# Side-chain swaps in a nanobody against riboflavin kinase

Target, riboflavin kinase from Kitasatospora (possibly one domain of it): MAPDPGSDVPPPAIYSGWLTRPATGAVHRATISIGTNPTFEDGPQVHTEVYCHDTSDDLYGEHVALWFVARIRDTVRFASVDELLLAVEADVRRSEALLDSARGRRVLAAAAR

Starting nanobody, numbered sequentially rather than by an antibody scheme: QVQLVESGGGSVQAGGSLRLSCAASGTLSKFVFLGWFRQAPGKEREGVAALITFIGSTYYADSVKGRFTVSLDNAKNTVYLQMNSLKPEDTALYYCAAKEGRSGRGRPRFTPFYWGQGTQVTVSA

Co-folded model of the target and the binder:
Amino acid sequence: MAPDPGSDVPPPAIYSGWLTRPATGAVHRATISIGTNPTFEDGPQVHTEVYCHDTSDDLYGEHVALWFVARIRDTVRFASVDELLLAVEADVRRSEALLDSARGRRVLAAAAR
Amino acid sequence: QVQLVESGGGSVQAGGSLRLSCAASGTLSKFVFLGWFRQAPGKEREGVAALITFIGSTYYADSVKGRFTVSLDNAKNTVYLQMNSLKPEDTALYYCAAKEGRSGRGRPRFTPFYWGQGTQVTVSA
């Protein structure tokens, strides 16, 4: 899943945001990664990766819109699987808090219009 | 219920290569963690290579860095471990492992690990 091509992608980092699905009208809580990541088989280019907190639906190929609320952190390297997992769980909890904040709710209202 | 099925193990001489595959039931998009662990006889299970899908971050053990690569193919619902320049100390039972996202206020966000059955890799001198 990736956003439409263009210049609207924010700088590389981990973000909190909302994902909207025009086809169904659904809105999901999201943690969003912007970066360059060679683990995908399409080579070294800017990738947008999204974790939807409240659905496991396969969004592959579906047009979605991303509504960024706040930057959480830079990407870093990790020394162990345990360290990686703890950091990622903290990211999702931080994202939930930002989405429930006044700023998060204002962005949601704009996305729902 | 998640099911993970590994394949691609076997015997190879030192310096050789193998590519392990892990087919997941359902789509890979529901997993937040996909990775590989290994366990040699008499040793504890250790993390080998892993990725967090939604941040694109990877982990590699120091003993395999530069030789092993984890990757995924969403169209095939498969995660791979490419193992190059294999050494006898890489001999182990290799497990695919995964975690799903889980919603819940004040609770862990991810499931415990789902594990595959393992596939044996044997590297002879």
């Amino acid at each position: 899943m990736a956003p439409d091509p263009g210049s609207d992608v924010p700088p590389p980092a981990i973000y909190s945001g909302w994902l909207t699905r025009p086809a169904t009208g659904a809105v999901h809580r999201a943690t969003i990664s912007i970066g360059t990541n060679p683990t995908f088989e399409d080579g070294p280019q800017v990738h947008t990766e999204v974790y939807c907190h409240d659905t496991s639906d396969d969004l592959y190929g579906e047009h979605v819109a991303l509504w960024f609320v706040a930057r959480i952190r830079d990407t870093v390297r990790f020394a162990s699987v345990d360290e990686l997992l703890l950091a990622v769980e903290a990211d999702v909890r931080r994202s939930e808090a930002l989405l429930d904040s006044a700023r998060g709710r204002r962005v949601l209202a704009a996305a729902a219009r | 219920q998640v099911q993970l099925v590994e394949s691609g193990g076997g015997s190879v001489q030192a310096g050789g290569s193998l590519r392990l595959s892990c087919a997941a039931s359902g789509t890979l998009s529901k997993f937040v963690f996909l990775g590989w662990f290994r366990q040699a006889p008499g040793k504890e299970r250790e993390g080998v290579a892993a990725l967090i899908t939604f941040i694109g971050s990877t982990y590699y053990a120091d003993s395999v860095k530069g030789r092993f690569t984890v990757s995924l193919d969403n169209a095939k619902n498969t995660v791979y471990l490419q193992m190059n320049s294999l050494k006898p100390e890489d001999t182990a039972l290799y497990y695919c492992a995964a975690k799903e996202g889980r919603s819940g206020r004040g609770r862990p966000r991810f499931t415990p690990f789902y594990w595959g059955q393992g596939t044996q890799v044997t590297v002879s001198a």

All structures and binding outcomes here are computed, not measured.

## 1. Y59V+F110K

The binder's Tyr59 (CDR2) lies against target Ala79, Ser80 and Val81, and its Phe110 (CDR3) against target Tyr51, Val88 and Glu89. How does Y59V+F110K affect the predicted favourability of binding?

Result: It drops sharply, and the nanobody cannot be placed reliably. Losing aromatic cover over a largely hydrophobic surface probably hurts, though neither swap can be singled out.

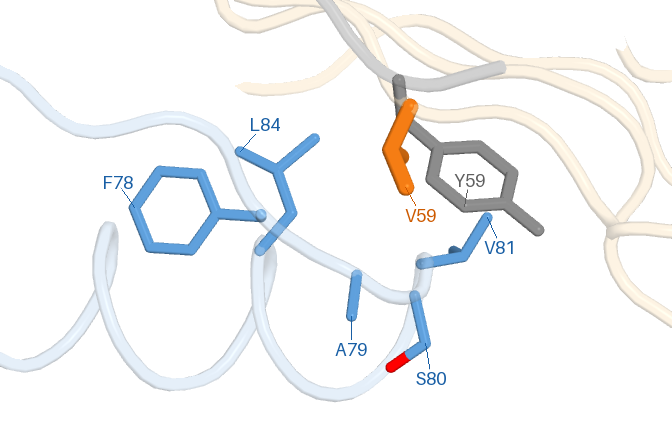
Y59V beside target Phe78, Val81 and Leu84, with the old side chain gray, the new one orange and target residues blue. Throughout, dashed lines are the polar contacts of just the one model drawn; the discussion ignores those that don't recur across predictions.

## 2. G101F

Gly101 in CDR3 only grazes target Tyr51. How would you characterise the predicted outcome of G101F?

Result: Greatly improved binding, and this variant becomes the running best. Phe101 meets target Tyr51, Glu89 and Val92, while binder Ser103 gains hydrogen bonds to Tyr51 and the His53 backbone. The ring likely fills space between the target's strand and helix, outweighing contacts lost by binder Val32 and Arg109.

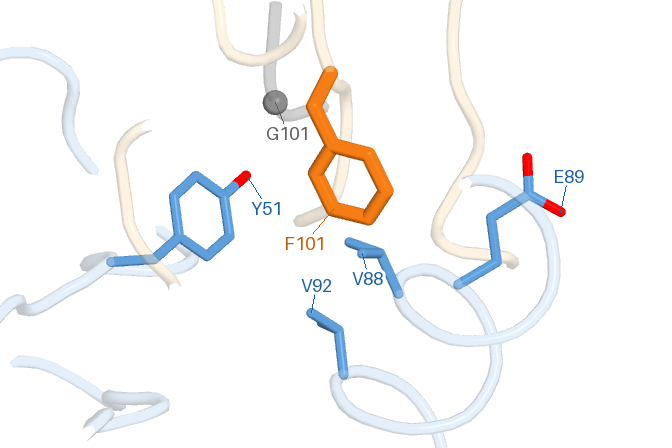
G101F with target Tyr51, Val88, Glu89 and Val92.

## 3. K99Y

Lys99 in CDR3 rests on Leu85 of the target's helix. Is the K99Y variant predicted to bind more tightly or more loosely than the running best?

Result: Far more loosely, with no dependable binding position. A rigid ring may not fit where the slender, flexible lysine does.

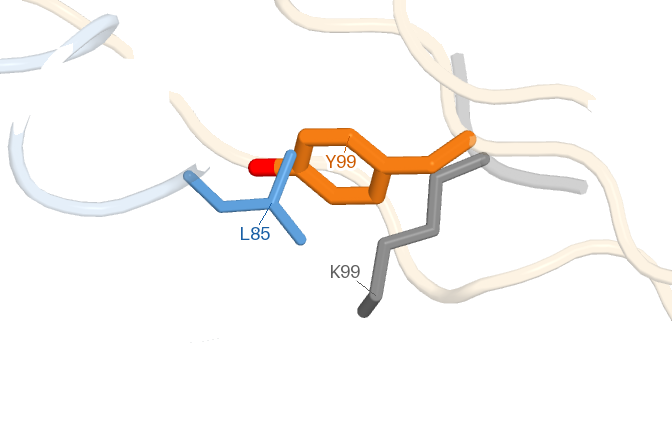
K99Y next to target Leu85.

## 4. R102E

Arg102 in CDR3 now only brushes target Tyr51. What's the verdict on R102E?

Result: Neutral. Predicted binding is about the same, and the swap is not kept. Glu102 makes no lasting contact, suggesting that charge matters little here.

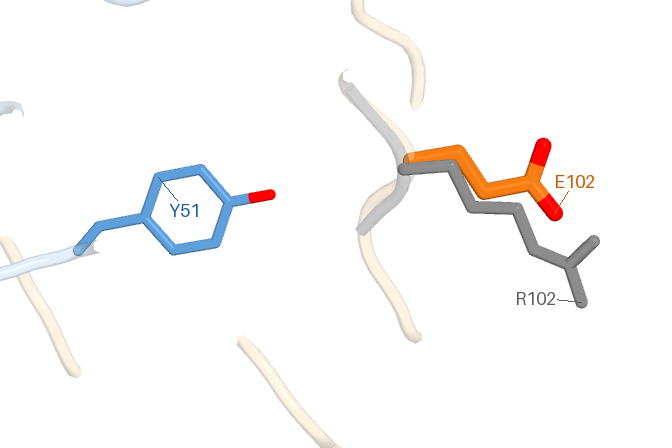
R102E near target Tyr51.

## 5. I52V

Ile52 in CDR2 touches Leu84 and Val88 on the target's helix. True or false: I52V is predicted to cost some binding.

Result: False; it gains predicted binding and joins G101F in the running best. Val52 touches the same residues, so the contacts do not explain the gain. The smaller hydrophobic side chain may simply fit more comfortably.

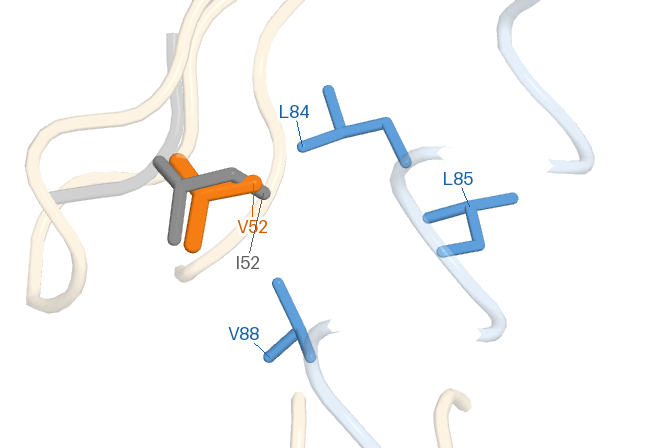
I52V with target Leu84, Leu85 and Val88.

## 6. F54Y

Phe54 in CDR2 sits against target Tyr51 and Val88. What does F54Y do to the computed favourability of binding?

Result: It goes down, so Phe54 stays. Tyr54 touches more of the target and hydrogen-bonds to Asp91 and Ser33, but the nanobody shifts, and binder Gly56 loses its backbone hydrogen bond to Ser33. Accommodating the hydroxyl may cost more than the new contacts repay.

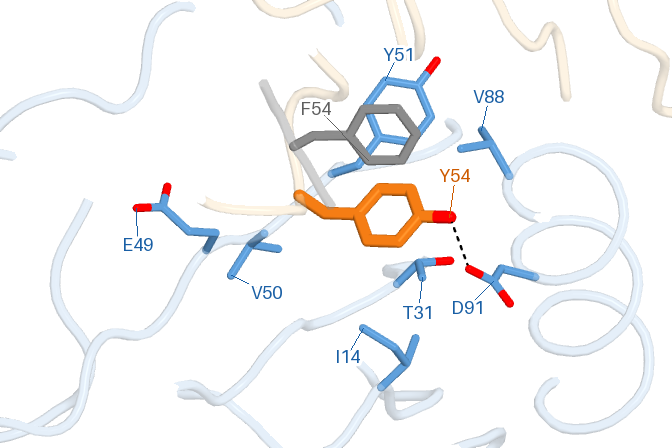
F54Y among target Ile14, Thr31, Tyr51, Val88 and Asp91.

## 7. F54R+F101I

Both binder rings touch target Tyr51, with Phe54 also reaching Val88, and Phe101 reaching Glu89 and Val92. How would you describe the modelled outcome of F54R+F101I?

Result: Severely impaired binding. Both replacements still meet Tyr51 but lose the helix, and Gly56 again loses its bond to target Ser33. Rings probably span strand and helix better, though the swaps' effects cannot be separated.

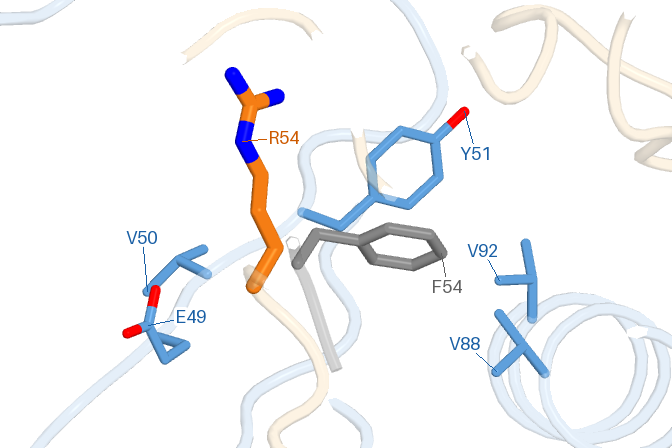
F54R with target Glu49, Val50, Tyr51 and Val88.

## 8. T58D+Y59L

In CDR2, Thr58 skims the target's Val76–Phe78 loop and Leu84, while Tyr59 covers target Ala79 to Val81. Should we expect T58D+Y59L to bind more tightly or more loosely than the running best?

Result: Much more loosely, by prediction. Leu59 reaches target Phe78, Ser80, Val81 and Leu84, but Asp58 finds no stable partner. The nanobody moves and the Gly56 bond to target Ser33 breaks. Either the lost ring or the added charge could be responsible.

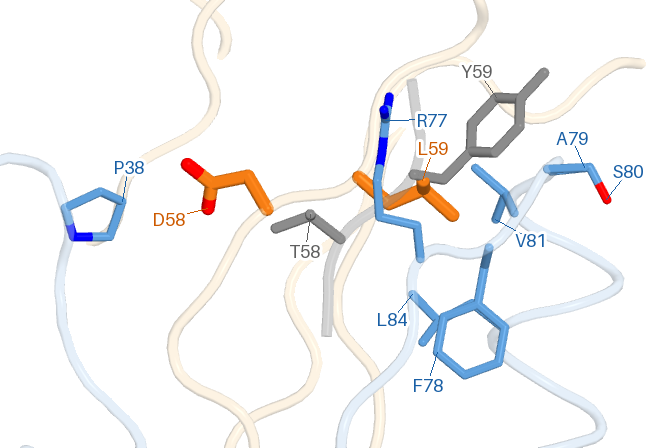
T58D+Y59L beside target Arg77, Phe78, Val81 and Leu84.

## 9. T53S

Thr53 in CDR2 has only slight contact with target Glu49. What's the verdict on T53S?

Result: Unfavourable, with weaker predicted binding. Ser53 makes the same faint contact, which leaves the loss unexplained. Threonine's methyl group may help hold the loop's shape.

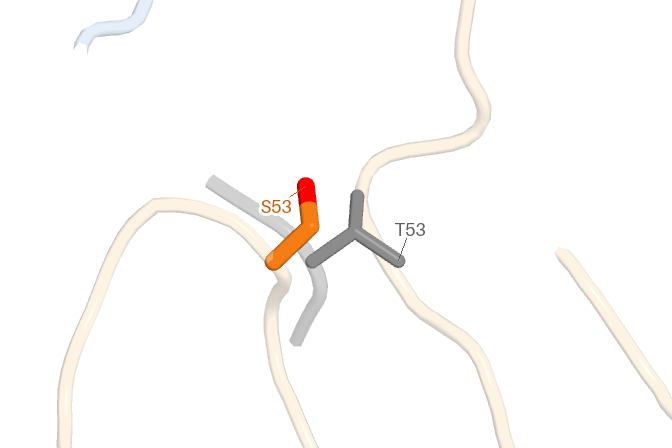
T53S, with no target residue close enough to be drawn.

## 10. S103E

Ser103 in CDR3 hydrogen-bonds to target Tyr51. True or false: S103E would weaken modelled binding.

Result: False; predicted binding is roughly retained, though the swap is not adopted. The hydrogen bond disappears, as does binder Pro108's contact with target Arg93, so neither seems essential.

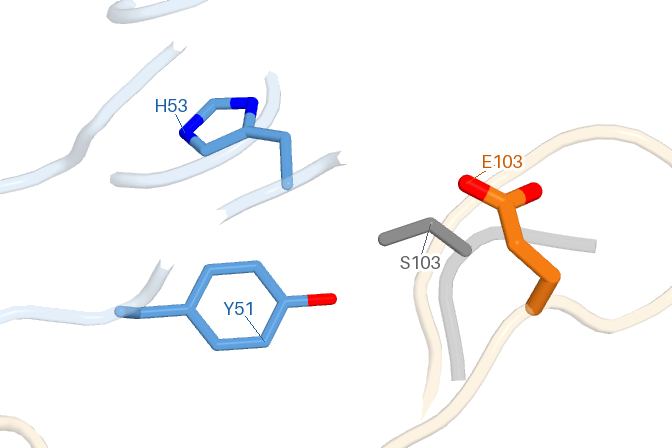
S103E near target Tyr51 and His53.

## 11. V32I+F54Y

Val32 in CDR1 no longer has a consistent target contact, while Phe54 touches target Tyr51 and Val88. How is the predicted favourability of binding affected by V32I+F54Y?

Result: It falls. Ile32 reaches target Tyr51, but Tyr54 loses Val88, and Gly56 loses its bond to Ser33. The longer side chain at 32 apparently cannot offset the tyrosine.

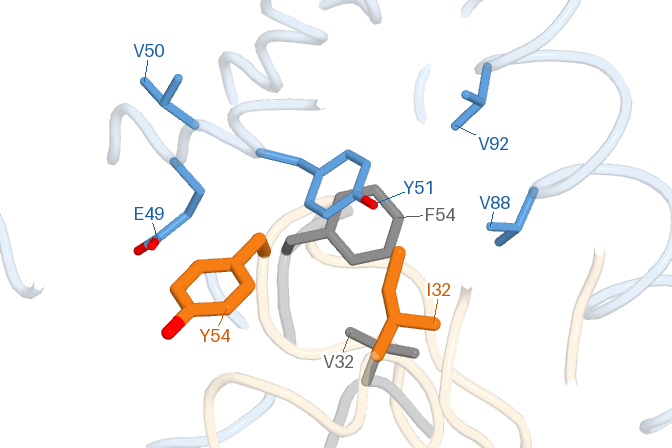
V32I+F54Y with target Val50, Tyr51, Val88 and Val92.

## 12. T58S

Binder Thr58 lies loosely beside the target's Val76–Phe78 loop and Leu84. How would you characterise the computed outcome of T58S?

Result: Essentially unchanged binding, and Thr58 stays. Ser58 still skims target Phe78 and Leu84. A salt bridge appears between binder Lys30 and target Asp58, with no evident benefit.

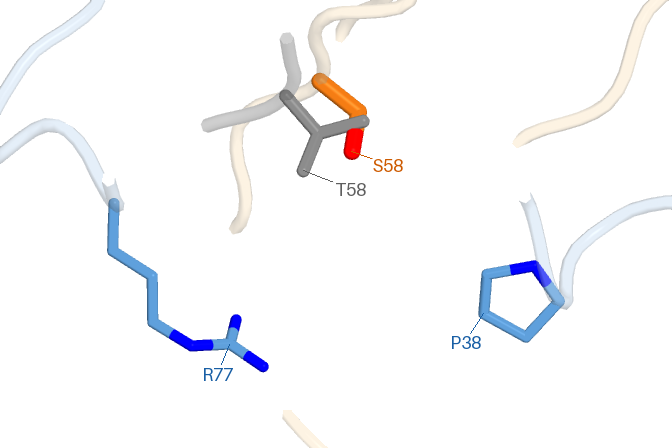
T58S near target Pro38 and Arg77.

## 13. G56V+P108K

Gly56 in CDR2 bonds through its backbone to target Ser33, and Pro108 in CDR3 leans on target Val92 and Arg93. Is G56V+P108K predicted to bind more tightly or more loosely than the running best?

Result: More tightly, and both swaps are carried forward. The nanobody shifts, but Val56 keeps the Ser33 bond and nestles against target Ser33 to Thr36, His47 and Glu49. Lys108 retains Val92 and hydrogen-bonds to target Tyr51 and the His53 backbone, while binder Ser103 lets go of Tyr51. The added packing, the new bonds or both could explain the gain.

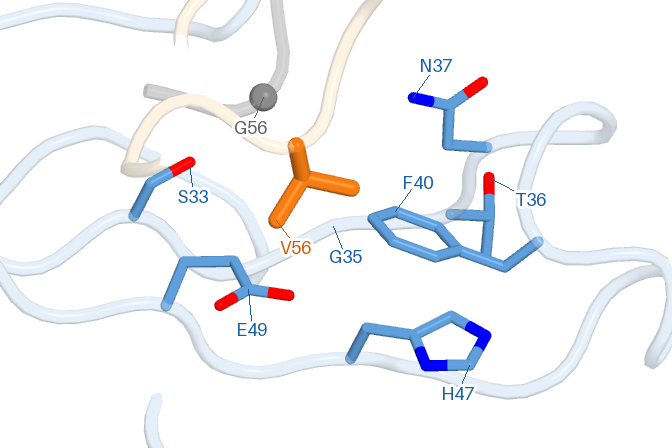
G56V with target Ser33, Gly35, Thr36, His47 and Glu49.

## 14. Y59R+F101V

Binder Tyr59 now covers target Phe78 to Val81, and Phe101 touches target Tyr51 and Val92. What's the verdict on Y59R+F101V?

Result: Very unfavourable. Predicted binding is far weaker, and no trustworthy placement emerges. Removing rings from both patches is the likely cause, though each swap's share is unknown.

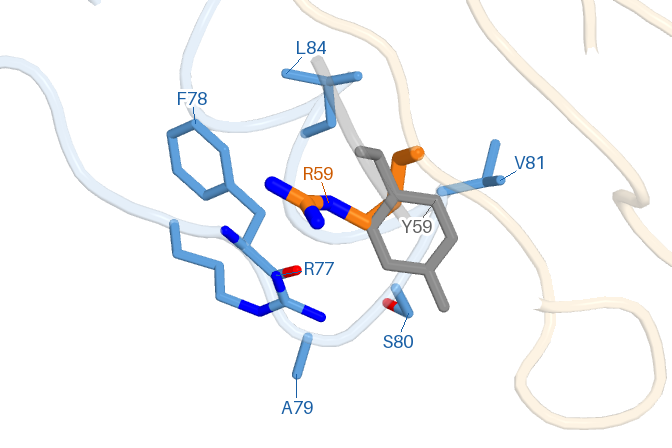
Y59R beside target Arg77, Phe78, Val81 and Leu84.

## 15. F54Y

With Val56 and Lys108 in place, binder Phe54 touches target Tyr51, Val88 and Val92. True or false: F54Y is predicted to cost binding in this setting.

Result: True, and the predicted loss is large. Tyr54 hydrogen-bonds to target Asp91, Ser33 and the Val88 backbone, but the nanobody shifts and Val56 leaves Ser33. Every variant replacing Phe54 loses residue 56's bond there, suggesting that phenylalanine helps seat CDR2.

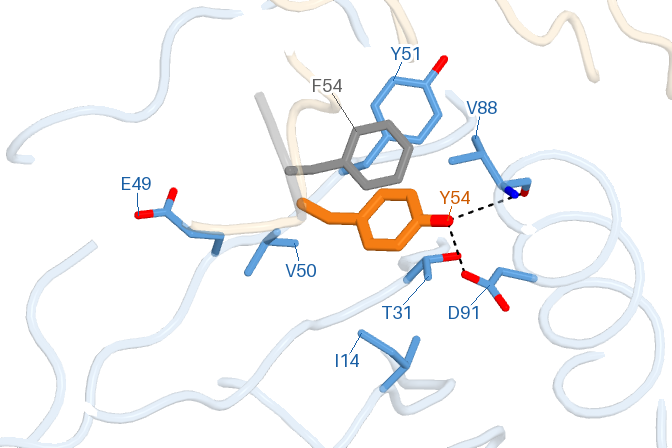
F54Y among target Ile14, Thr31, Tyr51, Val88 and Asp91.

## 16. T58A

Binder Thr58 now has no persistent contact with the target. How does T58A affect the computed favourability of binding?

Result: It is about the same, and the swap is not kept. Ala58 makes no lasting contact either, so this position seems to contribute little.

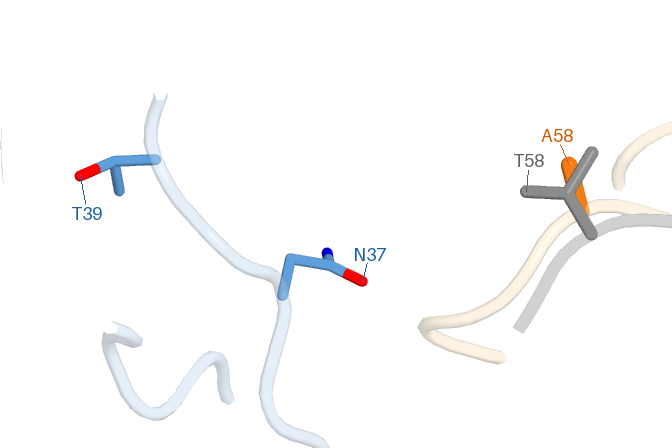
T58A near target Asn37 and Thr39.

## What does this target want from a binder?

The best design carries I52V+G56V+G101F+P108K and is predicted to bind far better than the starting nanobody.

Final sequence: QVQLVESGGGSVQAGGSLRLSCAASGTLSKFVFLGWFRQAPGKEREGVAALVTFIVSTYYADSVKGRFTVSLDNAKNTVYLQMNSLKPEDTALYYCAAKEFRSGRGRKRFTPFYWGQGTQVTVSA

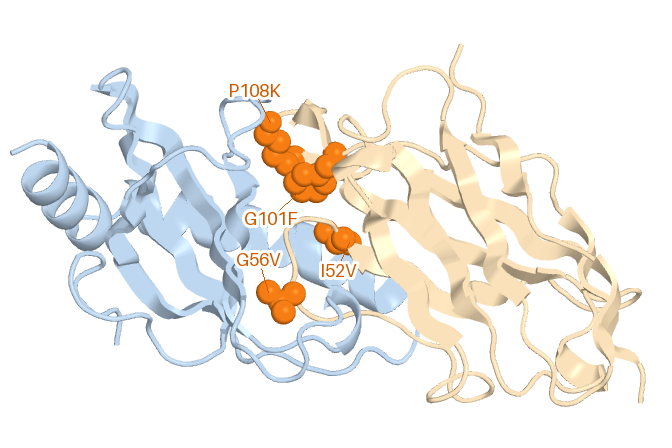
The final complex, with the target pale blue, the binder pale orange and the changed side chains as orange spheres.

The predictions favour hydrophobic cover along the target's helix face of Val81, Leu84, Leu85, Val88 and Val92. The binder supplies it through Phe33, Phe37, Ile55, Phe110, a compact valine at 52 and the flexible chain of Lys99. Phenylalanines at 54 and 101 link that helix to target Tyr51, and Tyr59 covers the Phe78–Val81 stretch. Valine at 56, bonded through its backbone to target Ser33, and lysine at 108, bonded to target Tyr51 and His53, are favoured as a pair.

The predictions argue against tyrosine at binder positions 54 or 99, serine at 53, and stripping rings from 59, 101 or 110, although those removals occur only in paired swaps. Glutamate at 102 or 103 and smaller neutral residues at 58 make little difference. Extra hydrogen bonds appear not to pay when they unseat CDR2 from target Ser33.